Side-chain replacements in a nanobody directed at an actinomycete BON domain

The site on this BON domain-containing protein from Actinomycetes posed a problem of mixed chemistry. Arginines and aspartates lay close to exposed leucine, valine and proline side chains, so a binder had to cover nonpolar surface while leaving charged groups paired or solvated. The structures and binding effects described here were all predicted by a model and are not experimental results.

Target sequence: MGGIVSRADLLKVFLRPDDDLAAEIRGEVVDRLFPVSHRGVKVDVTHGVATLTGSVRDTQLIPVATRLSQAVEGVVSVNCHLEGMPST

Starting nanobody sequence: EVQLVESGGGLVQAGESLRLSCAASGSTSIILSMGWYRQPPGKQREGVAAISLFGVPDYAESVKGRFAISKANAKNTVYLQMNSLRPEDTAVYYCKVGTTRGSYWGQGTQVTVSS

Here is the predicted structure of the unmutated complex.
């Protein structure tokens, strides 16, 4: 006897989990653009809204990081709070 | 598909220098970053130095002041000048290239620094 698949169950199948989106942004965007300083960058995704925080060396790549993150399928929007890394 | 050709590794004594090179070919994708990772014996691979599309270098703390990364854009080639080498710099060094379509790794070249 099979049950009826609920509407909520179907939405889960078609929506990517936030953790999958965060992992893809980290692997396909952060690690690709900031291979040395990536450890200081955090990626959080909630309901498809990605937030990037931390410090990077080349601030000219920050708009690129935003654009590449926006291109990840399933990402709704990107809040990019990356900033320049202070030298010391 | 991007192909990477690494060269320049070897066996040297502490205090000496080596220069690694890595030439990227075979792709029309924009190269966003080029750099080097290393894997010391029995340890995880770690980032060493990278240079961005815009020419901004970045270095691991352990190599700052001793290593210098540069690139020749016309040749899609990145260089790592390694000065004042120490035994703890002993590792397999891997070139990594990040493009708009993906990341690509070299085959690795052994660098061994004896005391």
């Amino acid at each position: 006897m099979g049950g009826i698949v609920s509407r909520a169950d179907l939405l889960k199948v078609f929506l990517r989990p936030d953790d999958d989106l965060a992992a893809e942004i980290r692997g396909e965007v952060v690690d690709r653009l900031f291979p040395v300083s990536h450890r200081g960058v955090k990626v959080d995704v909630t309901h498809g809204v990605a937030t990037l925080t931390g410090s990077v060396r080349d601030t000219q790549l920050i708009p690129v990081a935003t654009r590449l993150s926006q291109a990840v399928e399933g990402v709704v929007s990107v809040n990019c709070h990356l900033e320049g890394m202070p030298s010391t | 598909e991007v192909q990477l050709v690494e060269s320049g590794g070897g066996l040297v004594q502490a205090g000496e220098s080596l220069r690694l090179s890595c030439a990227a070919s075979g792709s029309t994708s924009i190269i966003l970053s080029m750099g080097w990772y290393r894997q010391p014996p029995g340890k995880q691979r770690e980032g060493v130095a990278a240079i961005s599309l815009f020419g901004v270098p970045d270095y691991a703390e352990s190599v700052k002041g001793r290593f210098a990364i540069s690139k020749a854009n016309a040749k899609n080639t990145v260089y790592l000048q390694m000065n004042s080498l120490r035994p703890e710099d002993t590792a397999v060094y891997y070139c990594k290239v990040g493009t708009t379509r993906g990341s690509y790794w070299g085959q690795g070249t052994q660098v061994t620094v004896s005391s």

Residues were numbered sequentially along each chain, without an antibody numbering scheme. In the starting complex, the nanobody's CDR2 lay against target residues 35 to 37 and 57 to 61. Binder L32 in CDR1 touched target L33 and V64, framework Y37 hydrogen-bonded to the backbone of target P35, and CDR3 reached the helix bearing target D31 and R32. Each candidate carried one replacement in the binder and was compared with the parent, the best design up to that point.

The first candidate carried T99Y in CDR3, where the threonine made a backbone hydrogen bond to target R32. It ranked level with the parent, and the replacement was not kept. Tyrosine preserved that bond, and binder S103 gained one to R32. A contact made through the main chain probably depended little on the side chain.

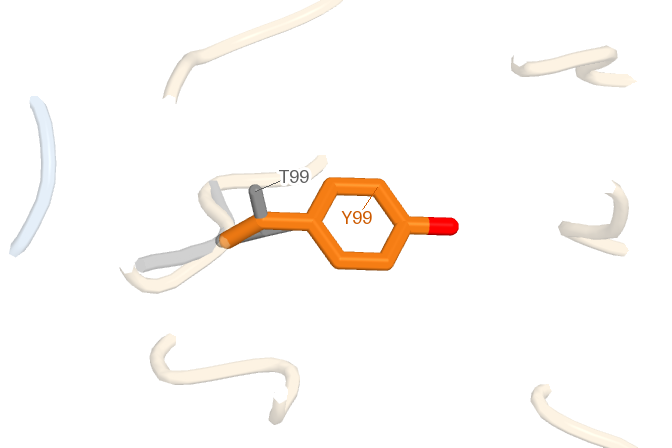
T99Y is shown with the old side chain in gray and the new one in orange; target residues, blue in these close-ups, were too distant to be drawn here. Only one of the repeated predictions is pictured each time, with dashes for its possible hydrogen bonds; some don't hold up in repeat predictions, and the text doesn't count them.

S103M lengthened a CDR3 serine that only grazed target R32. The predicted effect was neutral, so serine stayed. Methionine lay against target D31 and R32, but covering these charged residues with a flexible, nonpolar chain apparently brought no net benefit.

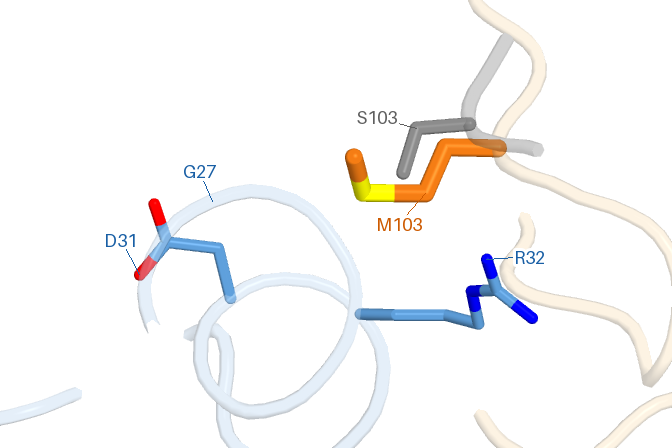
S103M is shown with target G27, D31 and R32.

G98S added a side chain to a CDR3 glycine that had marginal contact with target R32. This candidate scored above the parent and took its place. Serine rested against R32, while binder S33 gained contact with target P35 and binder L53 with target L61. Binder K96 and T99 lost their hydrogen bonds to target D31 and R32, respectively. The small side chain may have restricted the loop and settled the nanobody more closely on the nonpolar surface.

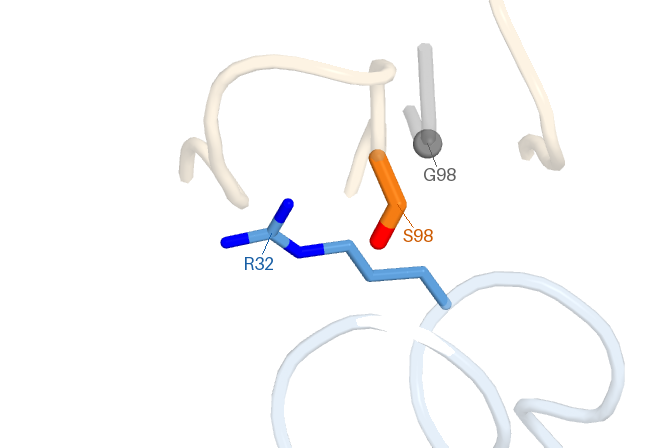
G98S is shown with target R32.

Another CDR3 glycine at the fringe of target R32 was exchanged in G102Q. The ranking was essentially unchanged, and the parent was retained. Glutamine remained just as peripheral, and a new backbone hydrogen bond from binder R101 to R32 brought no evident advantage.

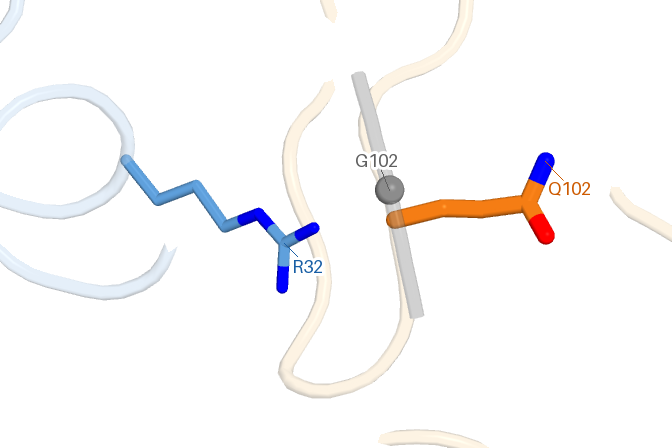
G102Q is shown with target R32.

In CDR2, P57L replaced a proline that scarcely reached target R57. The candidate ranked far lower and was discarded. Leucine made no more contact than proline had. Elsewhere, the hydrogen bond to the backbone of target R32 passed from binder S33 to S98, and binder L53 lost target L61. These distant changes suggested that the proline ring helped to hold CDR2 in shape.

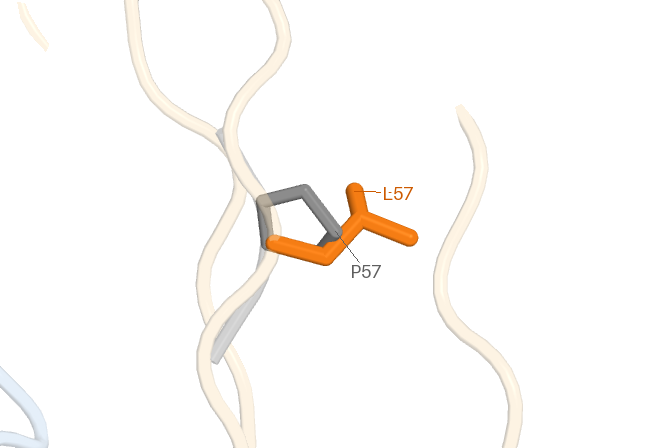
P57L is shown, with no target residue near enough to be drawn.

S103I returned to the CDR3 serine at the edge of target R32. It scored below the parent and was dropped. Isoleucine did lie against R32, so the contacts did not explain the decline. Since methionine had been tolerated, the branching of isoleucine close to the backbone may have been the difficulty.

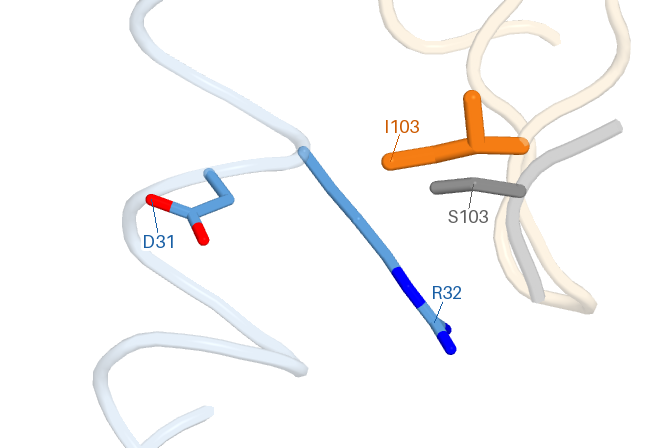
S103I is shown with target D31 and R32.

D58L substituted the binder's CDR2 aspartate, which lay against target R57 and formed a salt bridge with it. By the model, this candidate was much less likely to bind, and aspartate was kept. No reliable binding geometry was obtained. Leucine is similar in size but uncharged, so the likely cost was leaving the arginine without its partner.

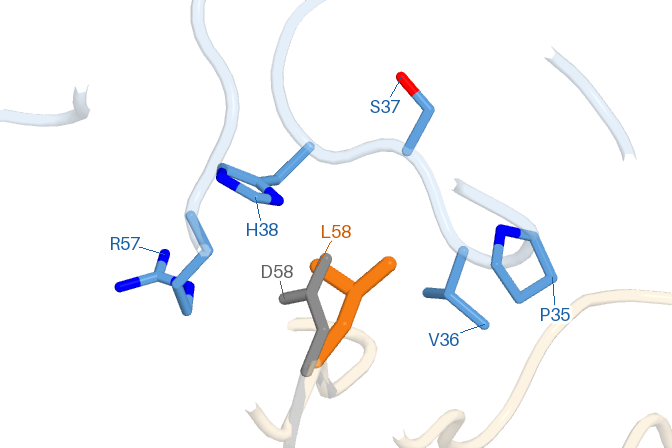
D58L is laid onto the parent's pose, with target P35, V36, S37, H38 and R57.

L53T shortened the CDR2 leucine that rested on target L61. The predicted effect was negative, and the parent stood. Threonine hardly reached L61, consistent with the loss of a useful hydrophobic contact when the side chain became smaller and more polar.

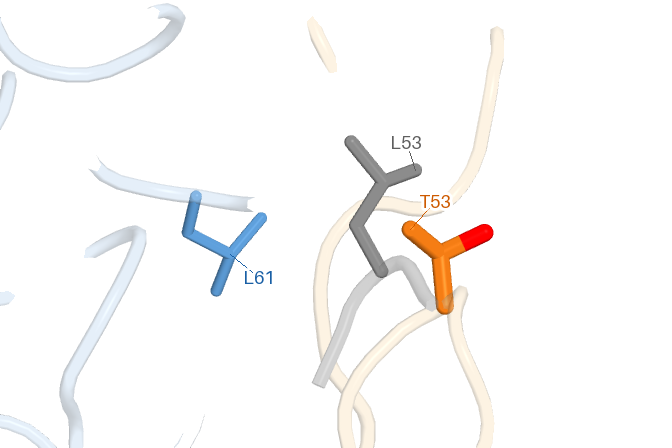
L53T is shown with target L61.

P57Y put an aromatic ring in place of the CDR2 proline bordering target R57. It was predicted to destabilize the complex strongly and was set aside. Tyrosine also stayed at the margin. The hydrogen bond to the target R32 backbone again moved from binder S33 to S98, and binder S33 and A50 both lost target P35. As with leucine, the disturbance appeared elsewhere, supporting a structural role for proline.

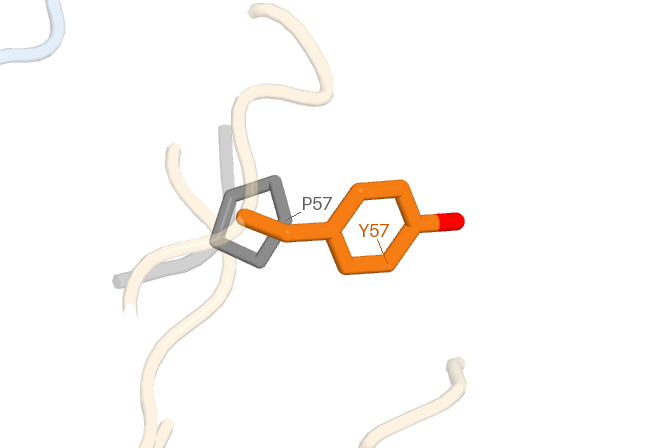
P57Y is shown, with no target residue within drawing distance.

F54W enlarged the CDR2 phenylalanine that lay across target D58, Q60, L61 and V64. The candidate scored far below the parent and was not pursued. The model could not place it on the target with confidence. The fused rings of tryptophan were plausibly too broad for the space that phenylalanine occupied.

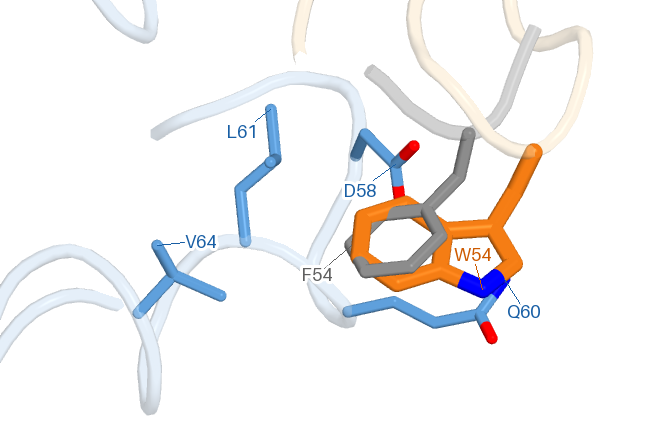
F54W is shown with target D58, Q60, L61 and V64.

R101D reversed the charge of a CDR3 residue in slight contact with target R32. The ranking hardly moved, and arginine was retained. Aspartate formed no salt bridge with R32, and binder V56 lost contact with target R57. Position 101 was probably too exposed to solvent for its charge to matter.

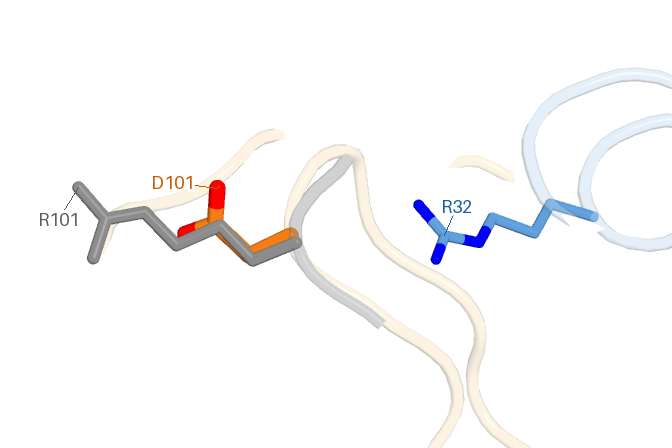
R101D is shown with target R32.

F54L exchanged the CDR2 ring covering target D58, Q60, L61 and V64 for an aliphatic side chain. The predicted effect was strongly negative, so phenylalanine remained. Leucine kept only the contact with Q60. Hydrophobicity alone thus seemed insufficient without the reach and flat face of the ring.

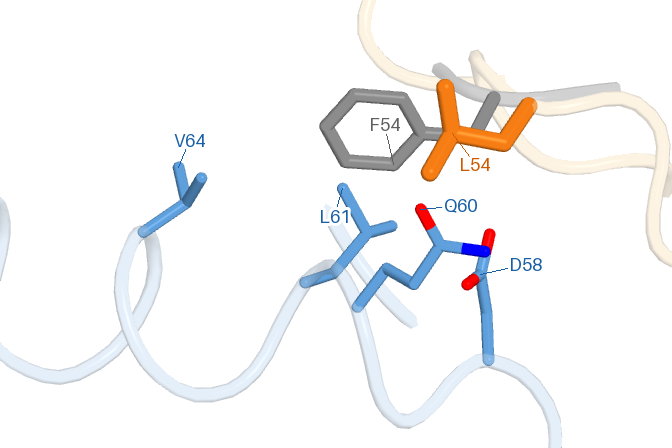
F54L is shown with target D58, Q60, L61 and V64.

S98M extended the CDR3 serine that sat against target R32. This candidate ranked lower, and the replacement was not adopted. Methionine touched target P35 as well as R32, so a lack of contact was not the cause. The longer chain may have crowded a position better suited to a small residue.

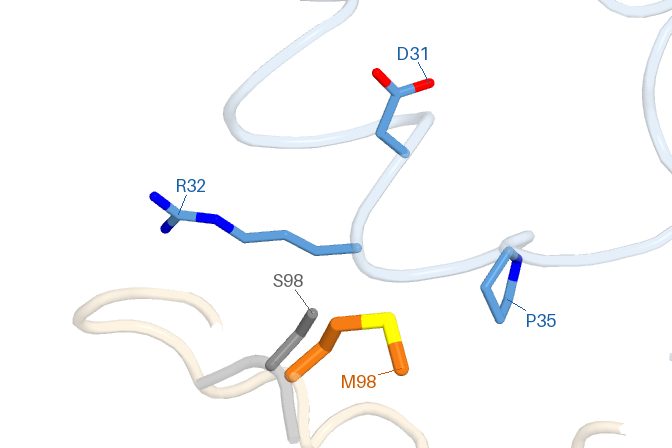
S98M is shown with target D31, R32 and P35.

V56D introduced a charge at the CDR2 valine lying against target R57 and D58. The model made this candidate far less likely to bind, and it was rejected. Its position on the target was uncertain. Although a carboxylate might have paired with R57, it would also have been partly buried beside target D58, probably at a greater cost.

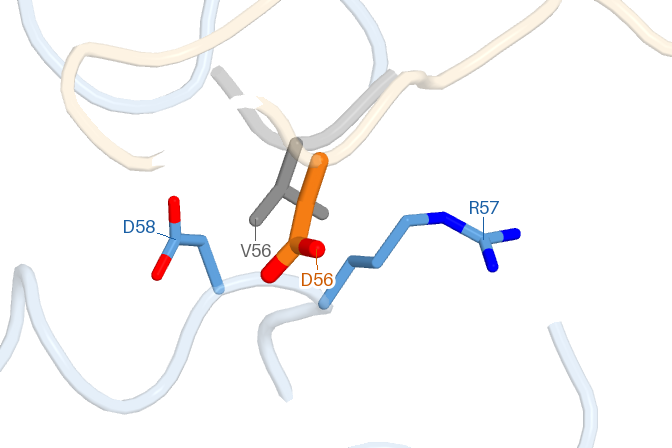
V56D is shown with target R57 and D58.

F54Y added a hydroxyl to the CDR2 ring that contacted target D58, Q60, L61 and V64. It scored on a par with the parent, which was kept. Tyrosine held these contacts except the one with V64. Together with the tryptophan and leucine results, this suggested that a single six-membered aromatic ring suited the position.

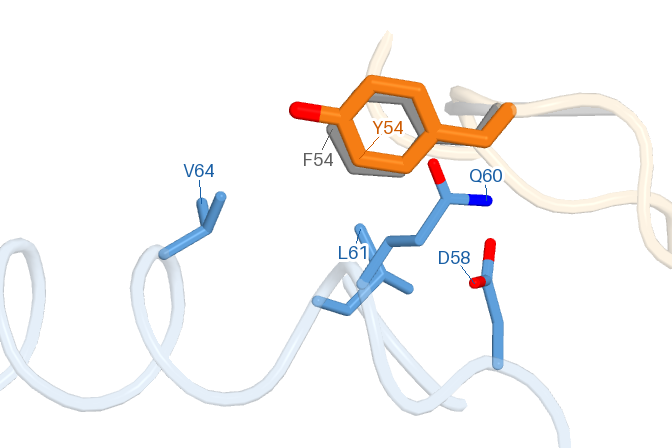
F54Y is shown with target D58, Q60, L61 and V64.

V56W placed a bulky side chain where the CDR2 valine met target R57 and D58. It ranked much lower and was not carried forward. Tryptophan touched the same residues, so the contacts offered no explanation. Given the aspartate result, the position may have needed a residue that was both compact and uncharged.

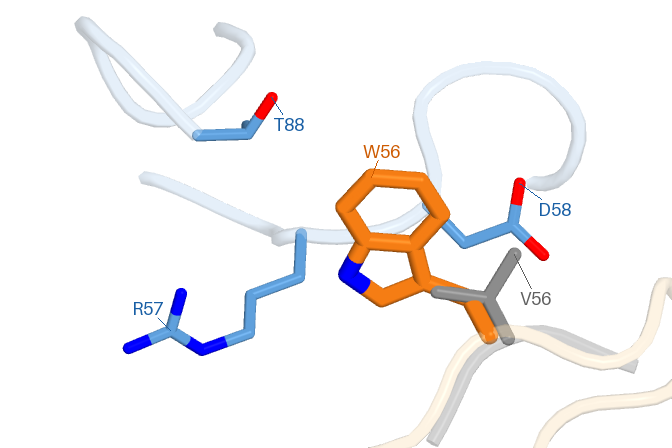
V56W is shown with target R57, D58 and T88.

S98K brought a positive charge to the CDR3 position where serine contacted target R32. The replacement was predicted to destabilize the complex severely, and serine was retained. No dependable arrangement of the complex emerged. Lysine probably shared the size problem of methionine and added repulsion from the arginine.

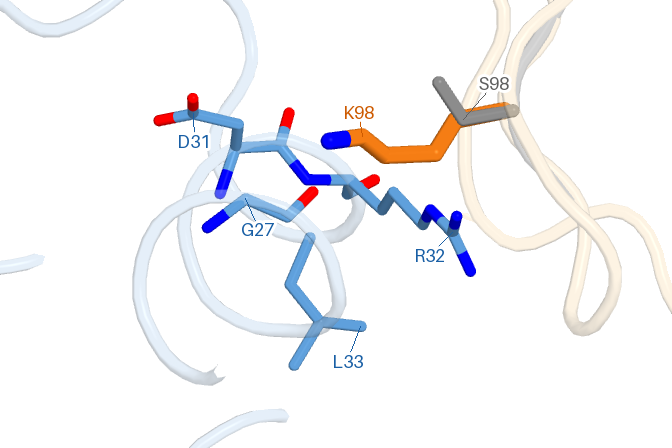
S98K is laid onto the parent's pose, with target G27, D31, R32 and L33.

S52E replaced a CDR2 serine that lay against target D58 and hydrogen-bonded to it. The candidate ranked higher and became the parent. Glutamate gave up that bond and brought a like charge near target D58, but it reached target L61. Binder L53 gained contact with target V64, while binder F54 lost target D58. Better coverage of the nonpolar helix surface, partly by the methylene groups of glutamate, may have outweighed the repulsion.

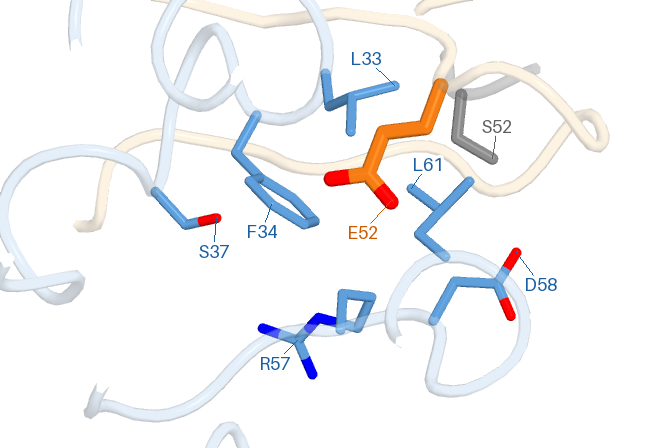
S52E is shown with target L33, F34, S37, R57, D58 and L61.

G102S was then made in this parent, at the CDR3 glycine that just brushed target R32. The predicted effect was negligible, and glycine stayed. Serine, like glutamine earlier, hardly engaged the arginine, suggesting that the position lay outside the working interface.

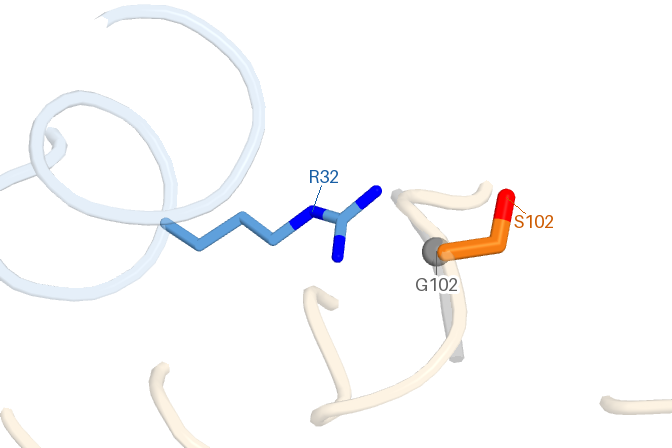
G102S is shown with target R32.

The best design therefore carried S52E + G98S. It ranked far higher than the starting nanobody, and its interface was predicted with confidence.

Final nanobody sequence: EVQLVESGGGLVQAGESLRLSCAASGSTSIILSMGWYRQPPGKQREGVAAIELFGVPDYAESVKGRFAISKANAKNTVYLQMNSLRPEDTAVYYCKVSTTRGSYWGQGTQVTVSS

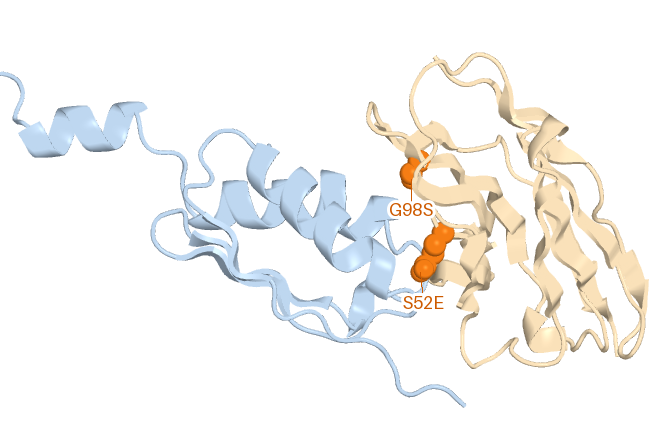
The whole final complex is shown with the target in pale blue, the binder in pale orange and the side chains that differ from the start as orange spheres.

The predictions favored a binder whose CDR2 covered target L61 and V64 while pairing with target R57. In the binder, this meant leucine over threonine at 53, phenylalanine or tyrosine at 54, compact valine at 56, proline at 57 and aspartate at 58, which in the final model bridged to target R57 and hydrogen-bonded to target S37. Glutamate was preferred to serine at 52 despite the nearby target D58. Binder L32, S33, Y37 and A50 contacted the target stretch from R32 to P35, but they were never varied, so their requirements remained unknown.

In CDR3, the model favored a small serine at 98 against target R32 and was indifferent to the replacements tried at 99, 101 and 102. It disfavored long or positive side chains at 98, isoleucine at 103, tryptophan or leucine at 54, a shortened side chain at 53, negative charge or bulk at 56, and removal of either the proline at 57 or the carboxylate at 58.